# A helical minibinder against FliS

The target was the bacterial flagellar protein FliS: MQNYTTLNNRRPNMNPYLVKDILEATQQQLVIKLYDLAIVSCKKHELRKTNNAIQALIDALNFEEENASQIATGLFKLYKYCQDQMRNSNYPIVVRILSELRESWVSVFNNN

The starting binder had 64 residues: MSSERRIEKAEEALIILDFLEEIVEEPIDEDPDDEALREIYRELSSLRRQLESRLSKLKESSRR

The predicted pose of the binder on its target:
Amino acid sequence: MQNYTTLNNRRPNMNPYLVKDILEATQQQLVIKLYDLAIVSCKKHELRKTNNAIQALIDALNFEEENASQIATGLFKLYKYCQDQMRNSNYPIVVRILSELRESWVSVFNNN
Amino acid sequence: MSSERRIEKAEEALIILDFLEEIVEEPIDEDPDDEALREIYRELSSLRRQLESRLSKLKESSRR
Repeated sequence: MQNYTTLNNRRPNMNPYLVKDILEATQQQLVIKLYDLAIVSCKKHELRKTNNAIQALIDALNFEEENASQIATGLFKLYKYCQDQMRNSNYPIVVRILSELRESWVSVFNNN
Repeated sequence: MSSERRIEKAEEALIILDFLEEIVEEPIDEDPDDEALREIYRELSSLRRQLESRLSKLKESSRR
């Protein structure tokens, strides 16, 4: 069950060592909770709560590692897009993107 | 680190970048007028191509 997701057939399994390269060490345990907070508050159309939670996801990114910095840059752009969409009241795309990203992290953190 | 380990990390990062591109492709197909999302797709593709080029060079160097 943990090795297979119900999303696209090509959903990647996050490598625990790559997770540490992408995220600041102190923020790793909060990532799933921040996604859930952003998704729930977005479904309630709560701009400030959603964008604060997304901002915390941005602040958790680590740009220092060579390969991880490219992933972090991609995530940063997606998160900023989501904050802008909240300002335009485009809630469904924000839920969709954050839910897809959340699912890719789940297997890594559930094995704690 | 060893060139084999650097190659493995680059290959893993490519898989993740491809997944990020996939996340935005479907919404773009559903709303082609979203210029901001199309710009993000182009930027992700650029990051992916940069990583592909680096991976190719790493593989070439390890062969020599």

The binder laid two helices across a helical face of FliS. There, the target's I71, L78, Y81, I97 and L101 offered hydrophobic surface, bordered by polar residues such as E66, Q70, K77, R96 and E100. All structures and binding effects here were computed rather than measured, and may be mistaken.

Each mutant was compared with the parent sequence, meaning the best design up to that point.

## The beginning of helix 1

K9S left predicted binding about the same. The binder's K9 had formed a salt bridge with the target's D21, which serine cannot do. The mutant had no reliable pose, and the parent sequence stayed.

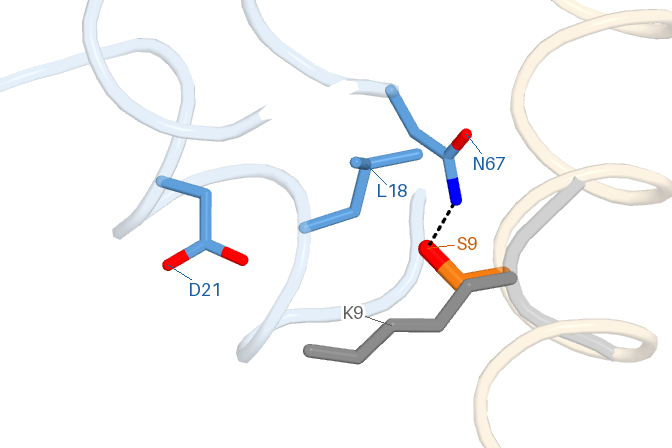
K9S near the target's L18, D21 and N67, with the old side chain gray, the new one orange and target residues blue. The close-ups each come from a single predicted structure, whose polar contacts are dashed; the discussion ignores those that don't recur across predictions.

E12L also came out level in the prediction and was not kept. The binder's E12 had packed against and hydrogen-bonded to the target's N15. Leucine cannot make that side-chain bond, and where it settled was uncertain.

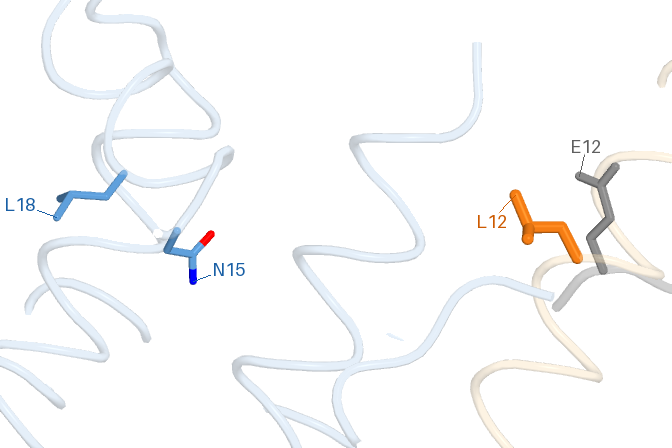
E12L beside the target's N15 and L18.

## Across both helices and the loop

E43M/R54E was a poorer predicted binder. On helix 2, E43 had paired with the target's K77, while R54 had paired with E66 and hydrogen-bonded to N67 and Q70. No dependable pose emerged, but losing both salt bridges and bringing a negative charge toward E66 could explain the result.

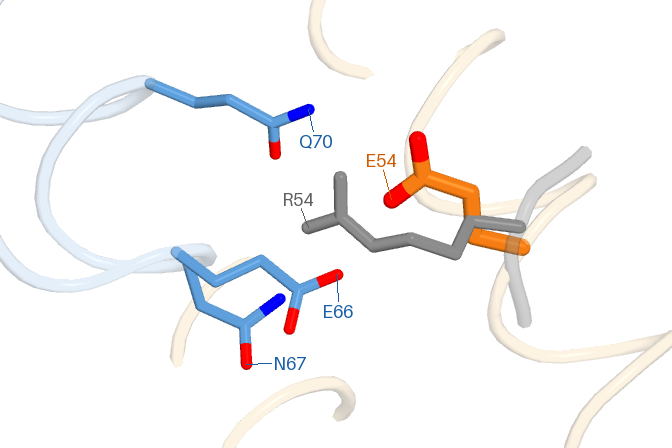
R54E with the target's E66, N67 and Q70.

E22M/I40F was predicted to impair binding. The binder's E22 had only grazed the target's N8 and R10, whereas I40 had nestled against K77, L78 and Y81. A phenyl ring may have been too bulky there, though the new contacts were unresolved and neither replacement was tested alone.

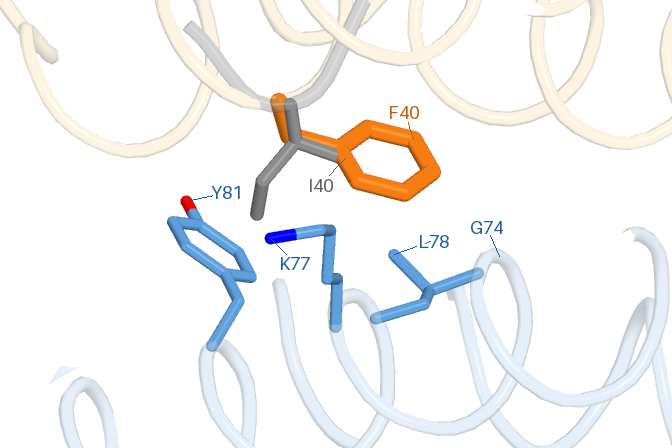
I40F among the target's G74, K77, L78 and Y81.

L17Y/A36M came out behind in the prediction. The binder's L17 had rested on the target's Q70 and I71, and A36 on Y81. Both side chains grew, so crowding was plausible, but the model could not place the mutant with confidence.

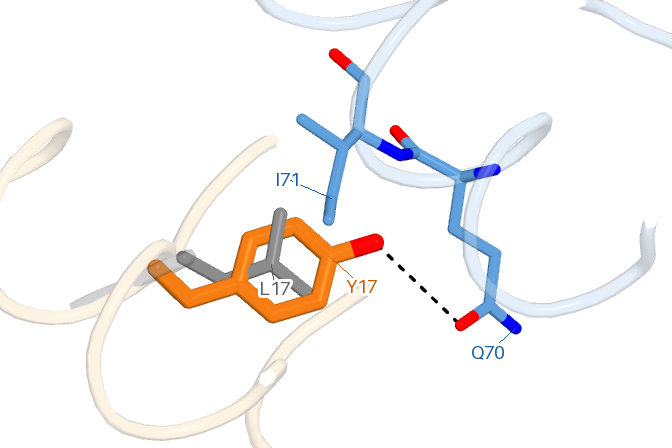
L17Y next to the target's Q70 and I71.

With I23H/D34R, the design was a poorer predicted binder. I23 had packed against the target's I97, E100 and L101, and the loop residue D34 had hydrogen-bonded to Y81. The pose was uncertain; histidine may have been too polar for that largely greasy patch, or arginine a poor substitute for the short hydrogen-bond acceptor.

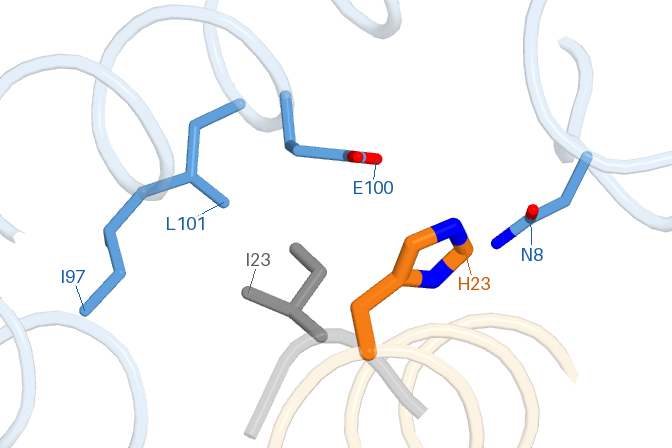
I23H laid onto the earlier design's pose, with the target's I97, E100 and L101.

L20R/E30D/L37F fell behind in the prediction. L20 had covered the target's G74 and L78, E30 had paired with R96, and L37 had leaned on Y81. Burying arginine's charge in place of leucine was a likely cost, although three replacements and no trustworthy pose left the cause open.

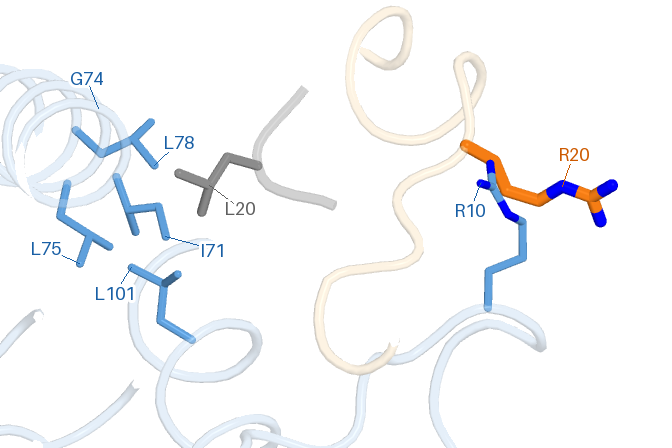
L20R laid onto the earlier design's pose, near the target's G74, L75 and L78.

P27Y/L47T was predicted to impair binding. The binder's P27 had sat against the target's I93 and R96, and L47 against Q70 and T73. Tyrosine needs far more room than proline, and branched threonine suits helices less than leucine, but no clear pose supported either explanation.

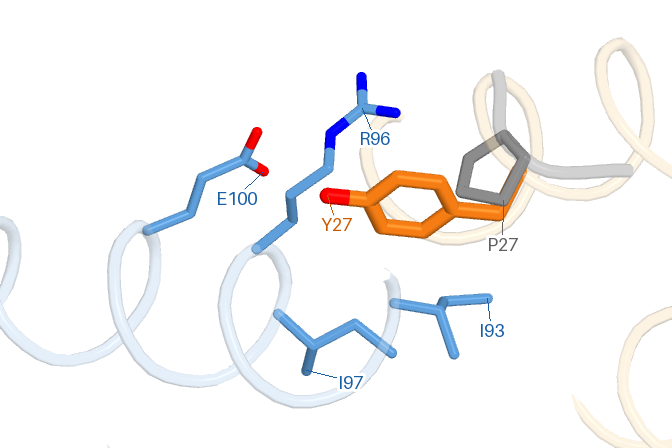
P27Y by the target's I93, R96, I97 and E100.

I15E/R54Y also gave a poorer predicted binder. The binder's I15 had only brushed the target's P12, while R54 had engaged E66, N67 and Q70. The new contacts could not be established. Both mutants that removed this arginine had fared worse, suggesting that it mattered, though each carried a second replacement.

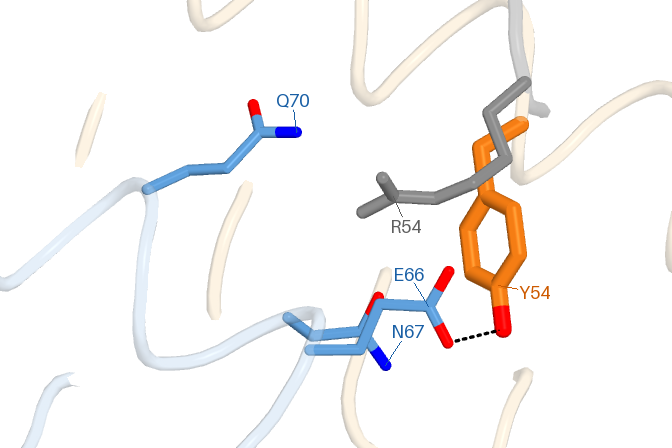
R54Y facing the target's E66, N67 and Q70.

## Around K77 and the edges of the site

E43T was predicted to improve binding and became the parent sequence. Threonine gave up the glutamate's salt bridge with the target's K77 but still packed against it. That charge pair was evidently dispensable, so its loss alone probably did not account for E43M/R54E. The contacts did not explain the gain itself.

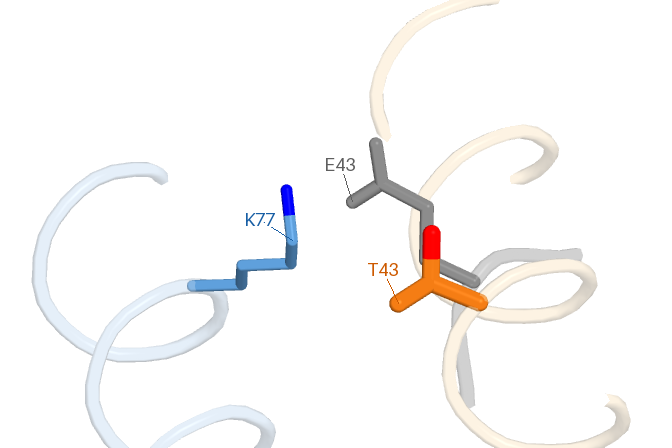
E43T against the target's K77.

E12L, made on this new parent sequence, came out behind in the prediction. The binder's E12 had still been hydrogen-bonded to the target's N15. Losing that bond may have counted here, although the mutant could not be positioned reliably.

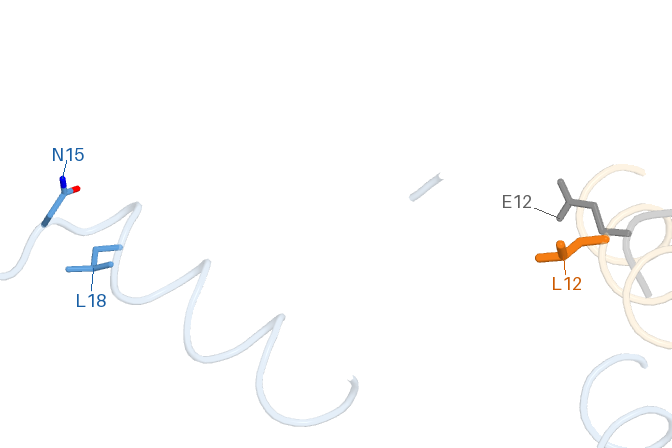
E12L near the target's N15 and L18.

E26R/E39D/L47S was a far better predicted binder, and all three replacements were carried forward. On helix 1, E26 had paired with the target's R96; R26 paired with E100 instead. On helix 2, E39 had lacked a steady partner, while the shorter D39 formed a salt bridge with K77. L47 had packed on Q70 and T73; S47 stayed against Q70 and hydrogen-bonded to its backbone.

The pose shifted as well. The binder's I16 moved from the target's M14 to W105, V24 met L78, and T43 reached T73. The links from K9 to D21 and from E12 to N15 disappeared. The new seating may have mattered as much as any one bond, and no single replacement could be credited.

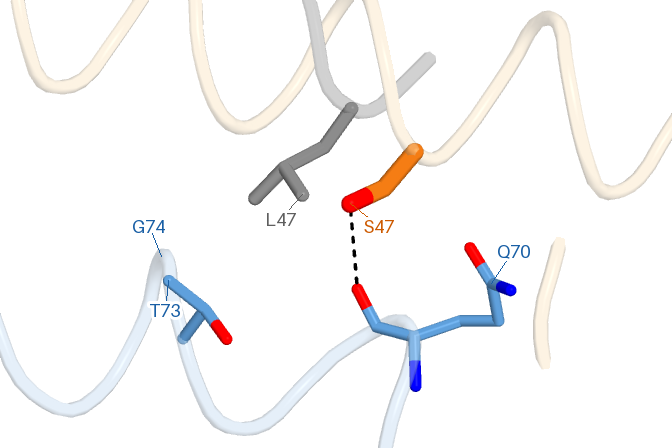
L47S with the target's Q70, T73 and G74.

## Toward the target's C-terminus and R96

E12L, in this background, was predicted to improve binding and was kept. The binder's E12 now only skimmed the target's N112, and leucine lightly touched both V108 and N112. With no hydrogen bond left to sacrifice, a nonpolar side chain near V108 may have been preferable. The same replacement had thus been neutral, harmful and helpful in the predictions, depending on the parent sequence.

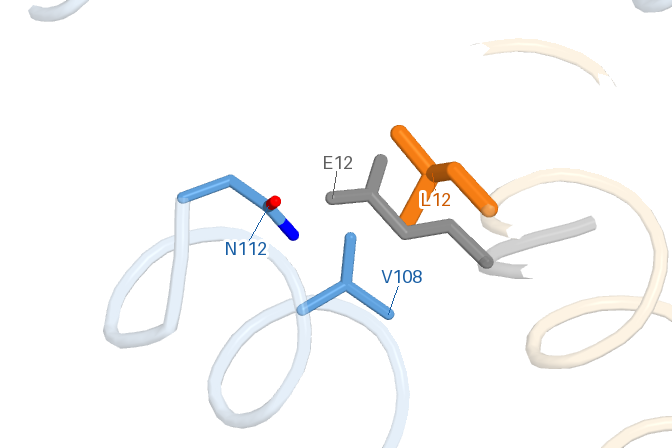
E12L beside the target's V108 and N112.

E8W/L12Y/S47A was a far poorer predicted binder. E8 had made no steady contact, and W8 scarcely reached the target's N112. Y12 went beyond leucine's light touch, packing on V108 and hydrogen-bonding to N112. A47 still packed on Q70 but lacked serine's bond to the backbone. That loss, or the two large rings at the rim, may have outweighed the added contacts.

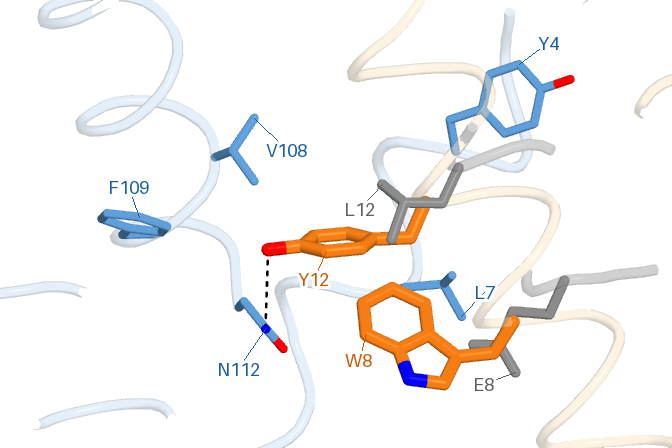
L12Y and E8W near the target's V108, F109 and N112.

F19L/D31H came out ahead in the prediction and became the parent sequence. F19 had packed against the target's S104 and V108, while L19 retained only S104. In the loop, D31 had no steady partner, and H31 just grazed I93. Elsewhere, the binder's A13 met N67, R54 gained a hydrogen bond to Q70, and P27 moved from I93 to I97. The smaller leucine may have let helix 1 settle, but its effect was not isolated.

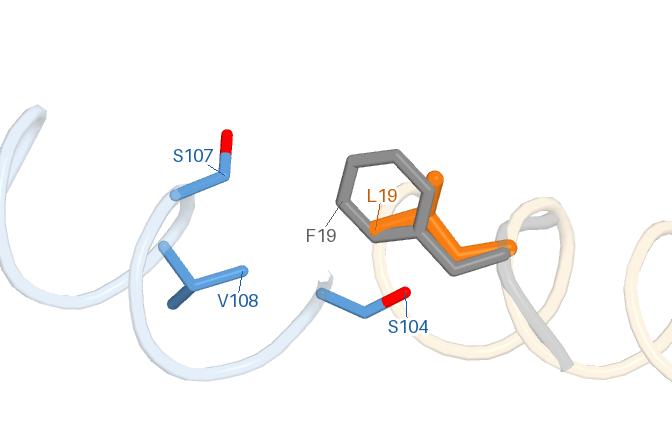
F19L with the target's S104, S107 and V108.

E30D made no appreciable difference to predicted binding and was not kept. Aspartate preserved glutamate's salt bridge with the target's R96, and the binder's P27 regained contact with I93. Either acid appeared to serve, which made this replacement an unlikely culprit in L20R/E30D/L37F.

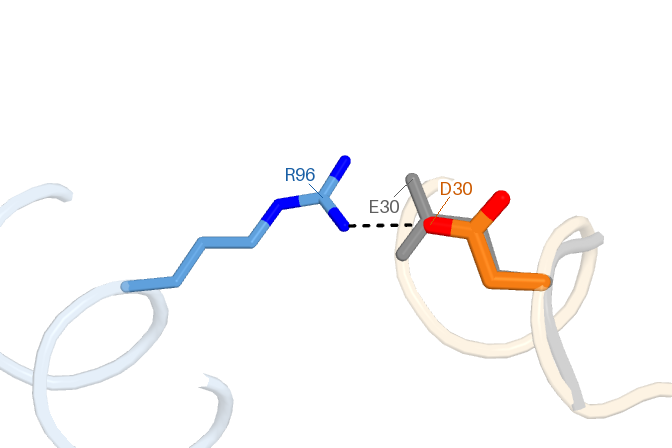
E30D opposite the target's R96.

## The whole interface

The best design carried E12L/F19L/E26R/D31H/E39D/T43 in place of the starting residues, together with L47S. It had a confidently modelled interface and was a far better predicted binder than the start: MSSERRIEKAELALIILDLLEEIVERPIDEHPDDEALRDIYRTLSSSRRQLESRLSKLKESSRR

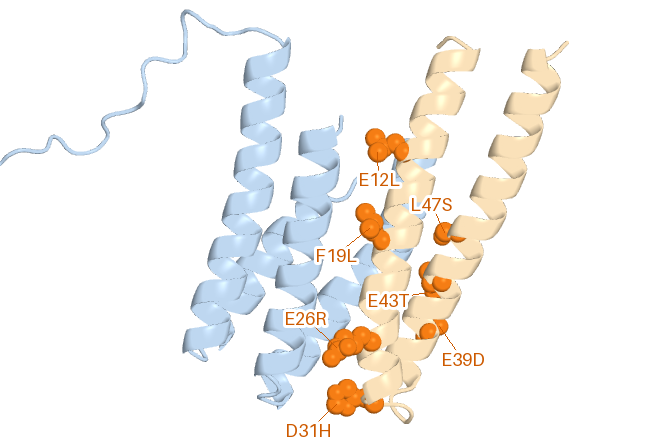
The final complex, with the target pale blue, the binder pale orange and side chains that differ from the start as orange spheres.

The predictions favored a core of aliphatic side chains: the binder's I16 against the target's I71, W105 and V108, L17 on I71, I23 on I97 and L101, and V24 and I40 on L78. Compact P27 rested on I97, while A36 and L37 met Y81. Leucine suited position 12 once the pose had shifted.

Around that core, they favored small hydroxyl-bearing residues on helix 2, with T43 against K77 and S47 bonded to the backbone of Q70. Acids at binder positions 30 and 39 matched the target's R96 and K77, D34 bonded to Y81, and R54 bonded to N67 and Q70. R6 paired with E66. R26 was less clear-cut, since it ended up close to the like-charged R96.

The predictions argued against bulkier or more polar residues in the core, large aromatics at positions 8 and 12, and removal of R54 or the S47 hydroxyl, although all these warnings came from combined replacements.